Side-chain swaps in a minibinder designed against a putative glutathione S-transferase

The target was a putative glutathione S-transferase from Alphaproteobacteria.

Target sequence: MEVRRLLDWFLVKFNSEVTEYLVTEKIDKRFMPSAAGGGPPDMNAIRAARTNVRYHLQYVGYLIGQRRWLAGNDLTYADLAAAAHLSCVDYLGDVPWDEDEMAKDWYARVKSRPSFRALLADRAPGMPAAAHYADLDF

Starting binder sequence: MEDIEEVVEEVKELLERVKERLEEKRKENGYFTAKDFIGYRSILAFLNASDTDDKEDLIEFIEALVMIFRVFGMDEEADELEEILEKLR

This is the structural model for those sequences.
């Protein structure tokens, strides 16, 4: 069950090692009052998450080097879930796409689908997306 | 034997309900929390991918949604999806 394994990977492992930390530190802490935990980000947490995103990006690149899509020859819900999670990190400008061309090419394919358009149009109030976020040829 | 088209519509209606609830929450709060930001984007990606006439594809789709809803704390919706899933099996 490669689709289920990859879903678990991105929904649990990638989320806990990367996405939740970066969004909490860069978005939540920006809008929360200080009594509730708002304030300046924890830069150690951000640095650790950025290190972890490289590891996960290399894993995506490794899989795509052997497969047309993450779970095999066809687009699956594993690709959609992975791309949705990566889009959160990409929104913040924290995915180092230049470090893995295979992963970048895969994301460009998912990003160009009509079903991804609403996600690319979404904007967090007061927090602009990275310049390339919605660009299909980034 | 369940009508696949009726099940697809039931799942779509659930996804639209959750999407609207999150949009109302953002409007009230002025921002998404991290969990809601990630969950909302997952729902958007899946909402337009919900059309299928294949039973096995529909089962996989619902199983993925159960995992998503559990991770993001939407246990009532995940329970609802599991009930639908048992009807297909």

Binding was never measured, and every structure and outcome described here is a computational prediction.

The first mutant combined T33->R, Y40->N and V71->T and was a much poorer predicted binder than the starting design, which remained the parent sequence. In the binder's second helix, Y40 had rested against target D122, whereas the shorter asparagine found no stable partner. In the third helix, V71 had leaned on target L11, which the more polar threonine only grazed. Loop position 33 stayed at the fringe of target D28. The weakened contacts at 40 and 71 were the likelier causes, although the swaps were not tested separately.

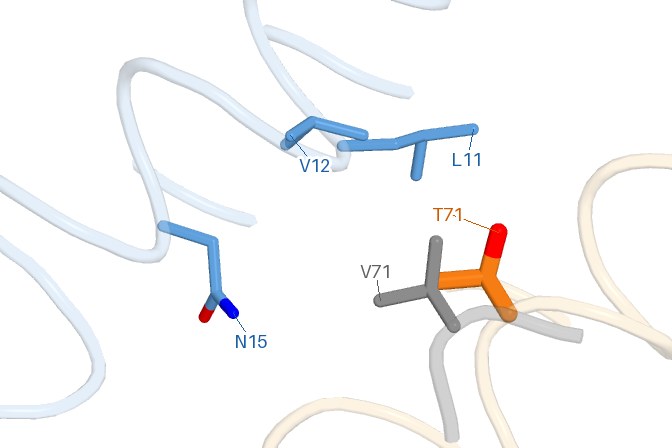
V71->T beside target L11, V12 and N15, with the old side chain in gray, the new one in orange and target residues in blue. These views use one predicted model apiece and draw its polar contacts as dashes; some don't hold up in repeat predictions, and the text doesn't count them.

Swapping L44->S and A45->S in the second helix gave a much poorer predicted binder. L44 had covered target A118 and L119, and A45 had met target F116. S44 made no lasting contact, and S45 merely brushed target L80, A84 and L119. Small hydroxyl side chains probably suited this hydrophobic patch badly, since they bury little surface and are costly to strip of water.

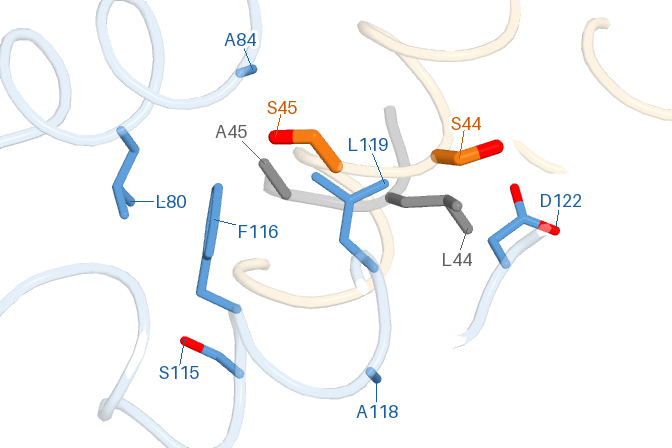
L44->S and A45->S with target L80, A84, F116, A118 and L119.

With E60->R and A64->E in the third helix, the next mutant was a far poorer predicted binder. E60 had lain against target Y77, but arginine left the interface, and binder D57 lost its hydrogen bond to the same tyrosine. E64 still touched target L7, as alanine had, but now set a charge against a leucine. Either change could have been responsible.

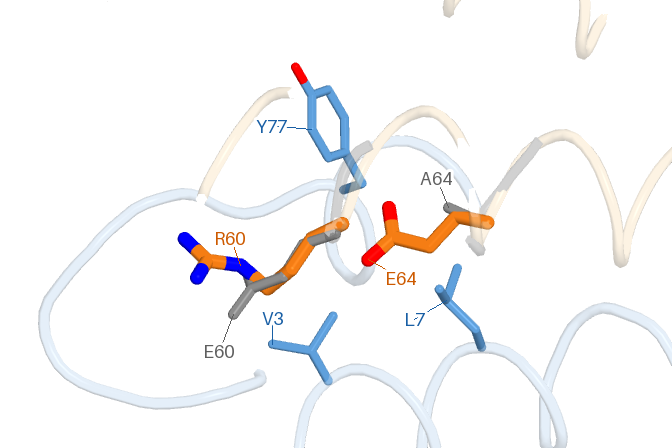
E60->R and A64->E with target V3, L7 and Y77.

The swaps R26->D, F32->M and D57->N produced a poorer predicted binder. From the first helix, R26 had formed a salt bridge with target D122 and a hydrogen bond to the backbone of target R123. Aspartate, short and of the same charge as D122, kept neither. N57 gave up the hydrogen bond to target Y77, while loop position 32 remained peripheral. The broken salt bridge was a plausible contributor.

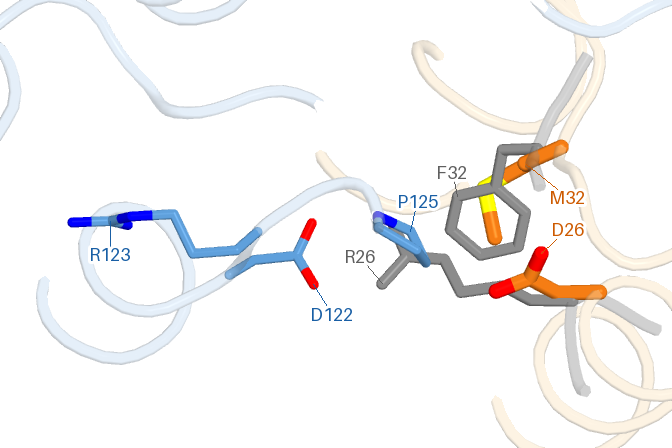
R26->D and F32->M, with target D122, R123 and P125 drawn.

A mutant carrying N48->Y and D57->Y was about as good a predicted binder as the parent sequence and was not retained. In the second helix, N48 had touched target S115, and the larger tyrosine reached target A118 as well. Y57 lost the aspartate's hold on target Y77. A gain may have offset a loss, or neither position mattered much; in either case, the hydrogen bond from D57 appeared dispensable here.

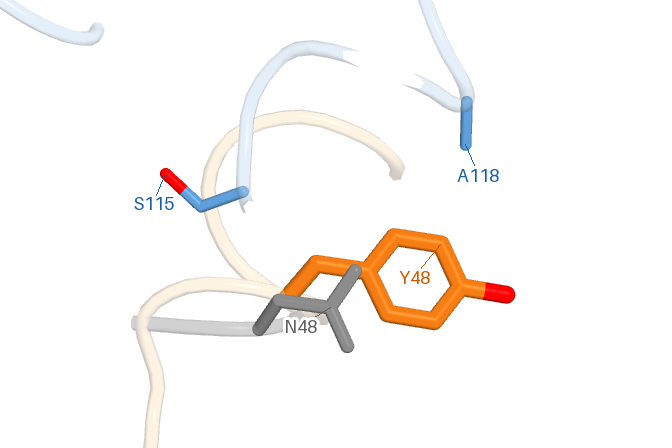
N48->Y with target S115 and A118.

Pairing F37->Y with E63->P resulted in a poorer predicted binder. F37, in the second helix, had nestled among target V23, I27, C88 and Y91. Tyrosine kept only V23 and C88, suggesting that its hydroxyl fitted awkwardly in this largely nonpolar pocket. Position 63 hardly met target R4 before or after, but a proline within the third helix would break backbone hydrogen bonding and may have added to the penalty.

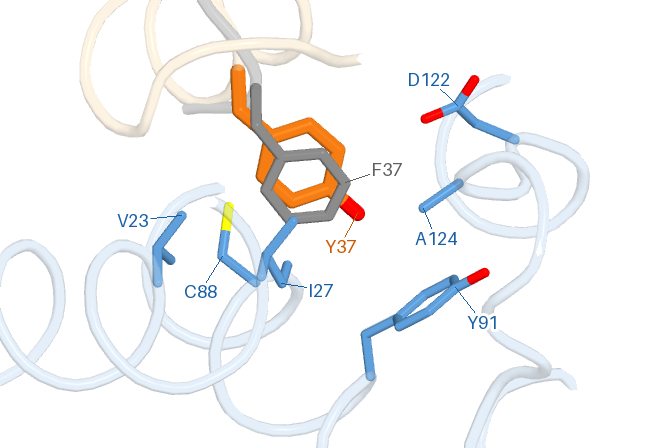
F37->Y among target V23, I27, C88 and Y91.

Y31->F and F61->L together made a better predicted binder, which became the parent sequence. In the loop, binder Y31 had touched target F31; without the hydroxyl, the ring also reached target M32, a natural match for a nonpolar side chain. In the third helix, leucine preserved the contact that F61 had made with target Y77. The wider loop contact may explain the gain, though a better fit of L61 could not be excluded.

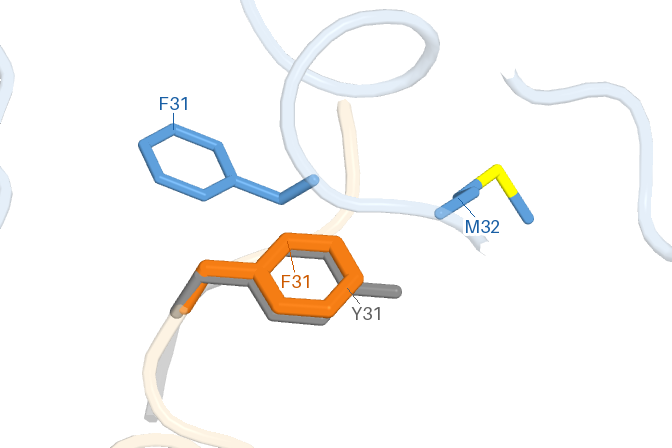
Binder swap Y31->F with target F31 and M32.

Applied to this parent sequence, F37->Y, E60->D and I68->D yielded a much poorer predicted binder. Tyrosine again filled only part of the phenylalanine's pocket, this time keeping target V23 and I27 but losing C88 and Y91. The shortened D60 no longer lay against target Y77. In the third helix, D68 stayed beside target L11, replacing the hydrophobic pairing of I68 with a probably unfavorable contact between a carboxylate and a leucine.

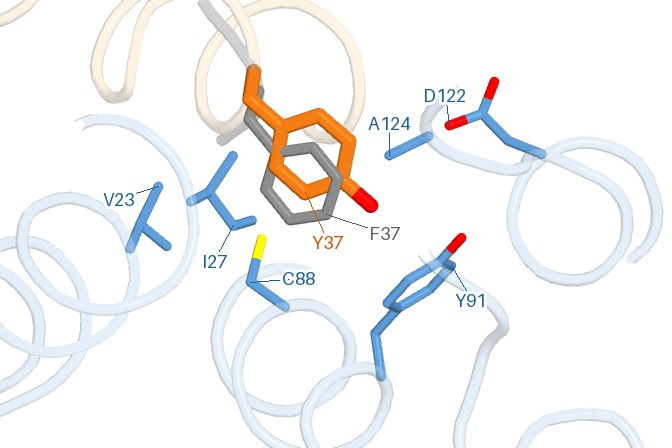
F37->Y with target V23, I27, C88, Y91, D122 and A124.

The mutant with L61->V and M67->L was a far poorer predicted binder, although both swaps were conservative. The flexible M67 had stretched along target L7, D8 and L11, whereas branched leucine touched target L11 and V12. V61 still met target Y77, but valine is shorter and less favorable in a helix. Binder A45 and F46 also lost target F116 and L80, respectively, hinting that changes in the third helix had unseated the second.

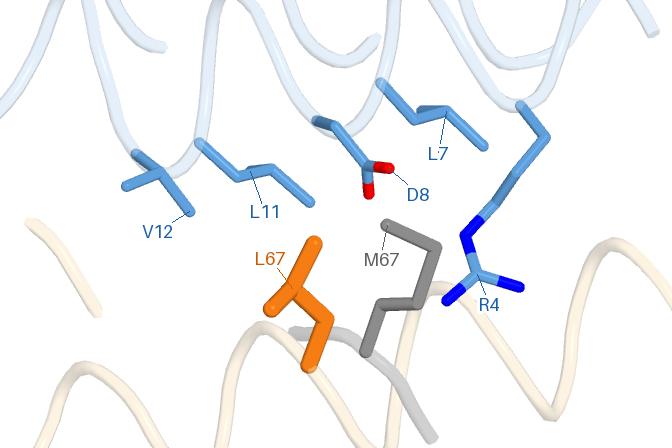
M67->L with target R4, L7, D8, L11 and V12.

Introducing A49->Q and E60->L led to a much poorer predicted binder. A49, in the second helix, had only skimmed the target, and glutamine pressed against target L80. L60 abandoned target Y77 for M1, V3 and R4. Despite these additions, binder A45 lost target F116, and D57 no longer nestled against target Y77. The new contacts may have come at the cost of the original fit.

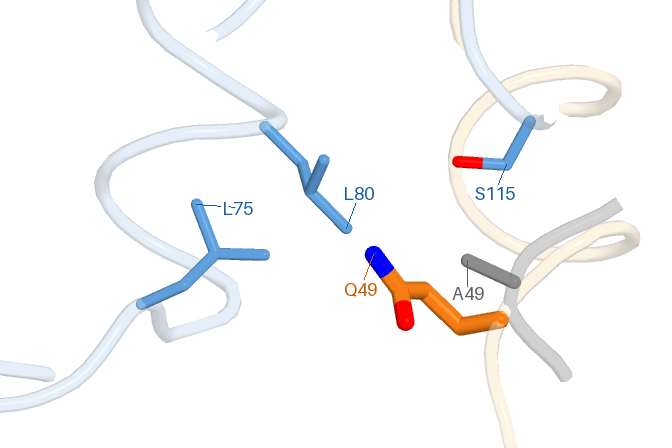
A49->Q with target L75, L80 and S115.

I38->Q with L61->I was a poorer predicted binder. In the second helix, I38 had touched target T19 and C88; glutamine kept both, reached target H85 and formed a hydrogen bond to target N15. I61 maintained the contact with target Y77. As in the mutant containing V61, however, binder A45 and F46 lost target F116 and L80. A beta-branched residue at 61 may therefore have been the problem, or the new hydrogen bond may not have repaid the burial of an amide.

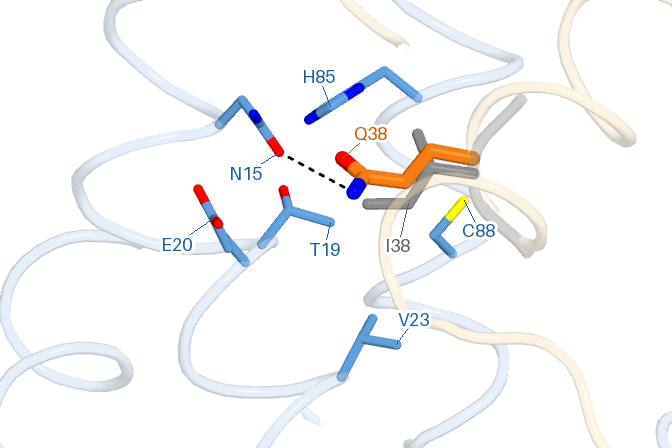
I38->Q with target N15, T19, E20, V23, H85 and C88.

The neighboring swaps R41->H and S42->H, in the second helix, gave a better predicted binder and were carried forward. R41 had formed a salt bridge with target D122 and hydrogen bonds to target Y133 and the L119 backbone. H41 surrendered these but stayed against target C88 and L119 and hydrogen-bonded to target S87. Where S42 had scarcely reached target A84, H42 fitted among target L11, A81, A84 and H85. Filling this space plausibly outweighed the lost polar bonds, although neither histidine was tested alone.

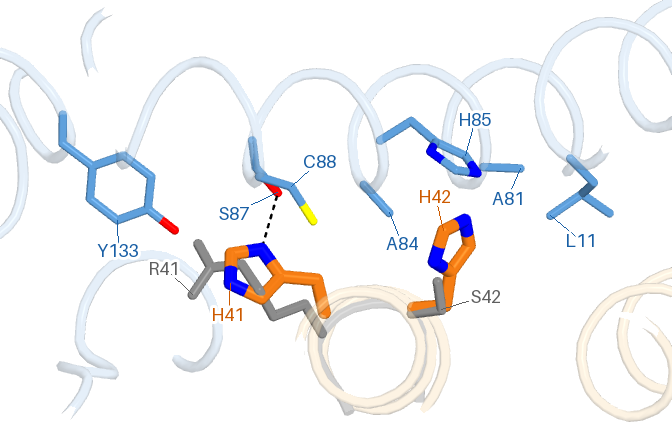
R41->H and S42->H with target L11, A81, A84, H85, S87, C88 and Y133.

Against the updated parent sequence, the mutant bearing F32->V and F46->A was a poorer predicted binder. F46, in the second helix, had spanned target Y77, L80 and A81, of which alanine retained only Y77. Binder H42 also slipped away from target L11. Since loop position 32 made only glancing contacts with either side chain, the space vacated by the F46 ring was the more likely cause.

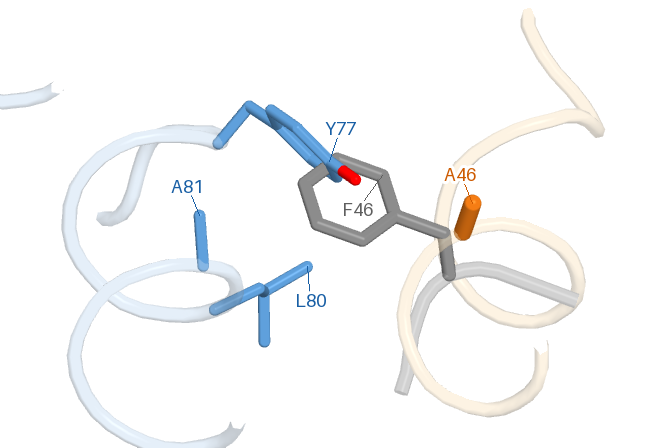
F46->A with target Y77, L80 and A81.

A far poorer predicted binder resulted from Y40->E, A64->Y and V71->Y. E40 replaced the ring that had rested on target D122 with a like charge, which would be expected to repel it. Y64 extended beyond target L7 to A81, and Y71, unlike the loosely placed valine, settled on target L11 and hydrogen-bonded to target E20. Meanwhile, binder E60 lost target Y77 and binder M67 lost target D8, so the bulky rings may have displaced the third helix.

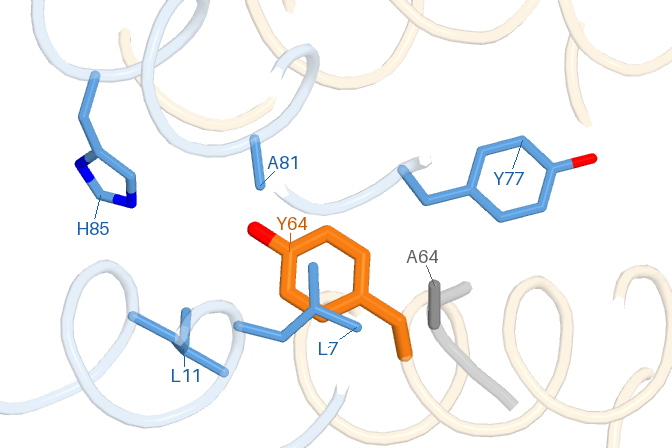
A64->Y with target L7, L11, Y77, A81 and H85.

The combination of F32->L, A45->I and A64->T was a better predicted binder and became the parent sequence. A45 had rested on target F116, whereas isoleucine also engaged target L80, A84 and L119. This suggested room for a larger hydrophobic group where serine had made only faint contacts. T64 kept target L7 and added Y77, perhaps because it was compact and uncharged, unlike the glutamate and tyrosine tried there. L32 stayed peripheral. The credit could not be divided among the swaps.

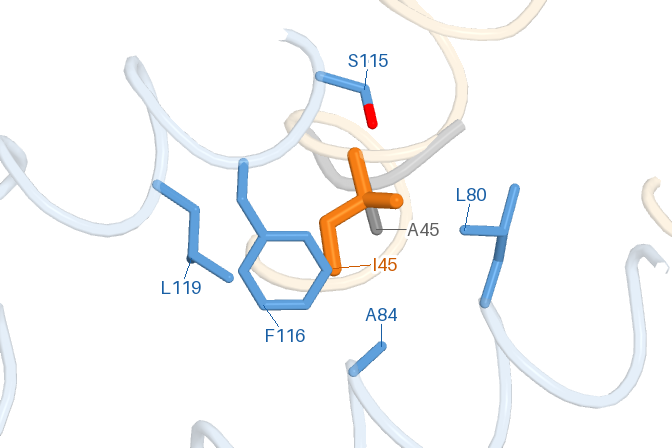
A45->I with target L80, A84, S115, F116 and L119.

With T33->P and E76->K, the mutant was neither a clearly better nor a clearly poorer predicted binder, and the parent sequence was kept. Loop position 33 only grazed target D28 and M32 with either residue, and position 76, in the fourth helix, had no persistent contact with the target. Their marginal placement probably explained why a proline and a charge reversal were tolerated.

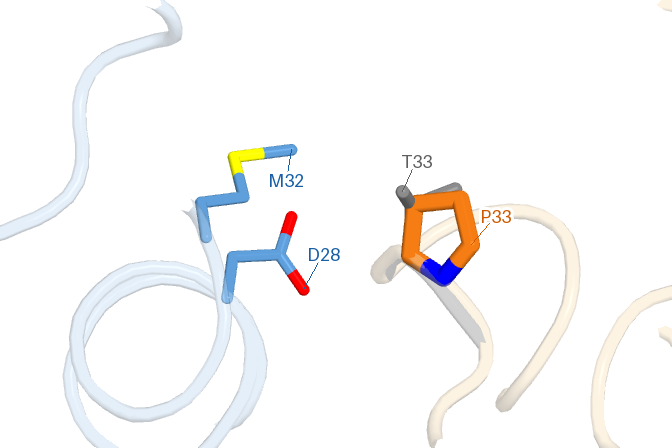
T33->P with target D28 and M32.

The best design thus carried Y31->F, F32->L, R41->H, S42->H, A45->I, F61->L and A64->T. It was a much better predicted binder than the starting design, and its interface was modelled with confidence.

Final binder sequence: MEDIEEVVEEVKELLERVKERLEEKRKENGFLTAKDFIGYHHILIFLNASDTDDKEDLIELIETLVMIFRVFGMDEEADELEEILEKLR

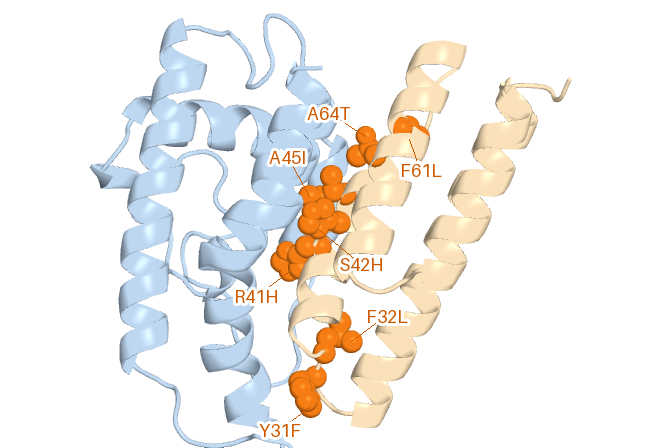
The final complex, with the target in pale blue, the binder in pale orange and side chains that differ from the start as orange spheres.

Overall, the predictions favored close, largely hydrophobic packing by the binder's second helix, though every swap was judged in combination with others. The preferred arrangement placed F37 against target V23, I27, C88 and Y91; I38 against target T19, V23 and C88; and L44, I45 and F46 across the patch formed by target Y77, L80, A81, A84, F116 and L119. Histidines suited binder positions 41 and 42, beside target S87 and H85, respectively. In the third helix, the predictions favored E60, L61 and a compact, uncharged T64 around target Y77, with flexible M67 and hydrophobic I68 and V71 along target L11. At the edges, binder F31 covered target F31 and M32, while binder R26 and Y40 engaged target D122.

The features to avoid, judging from the poorer predicted binders, were acidic residues near target D122, L7 or L11; a hydroxyl on the ring at binder position 37; serines at 44 and 45; loss of the ring at 40 or 46; beta-branching at 61; and bulky rings at 64 and 71. Extra hydrogen bonds did not reliably help, and the predictions favored filling gaps while leaving the existing packing largely intact.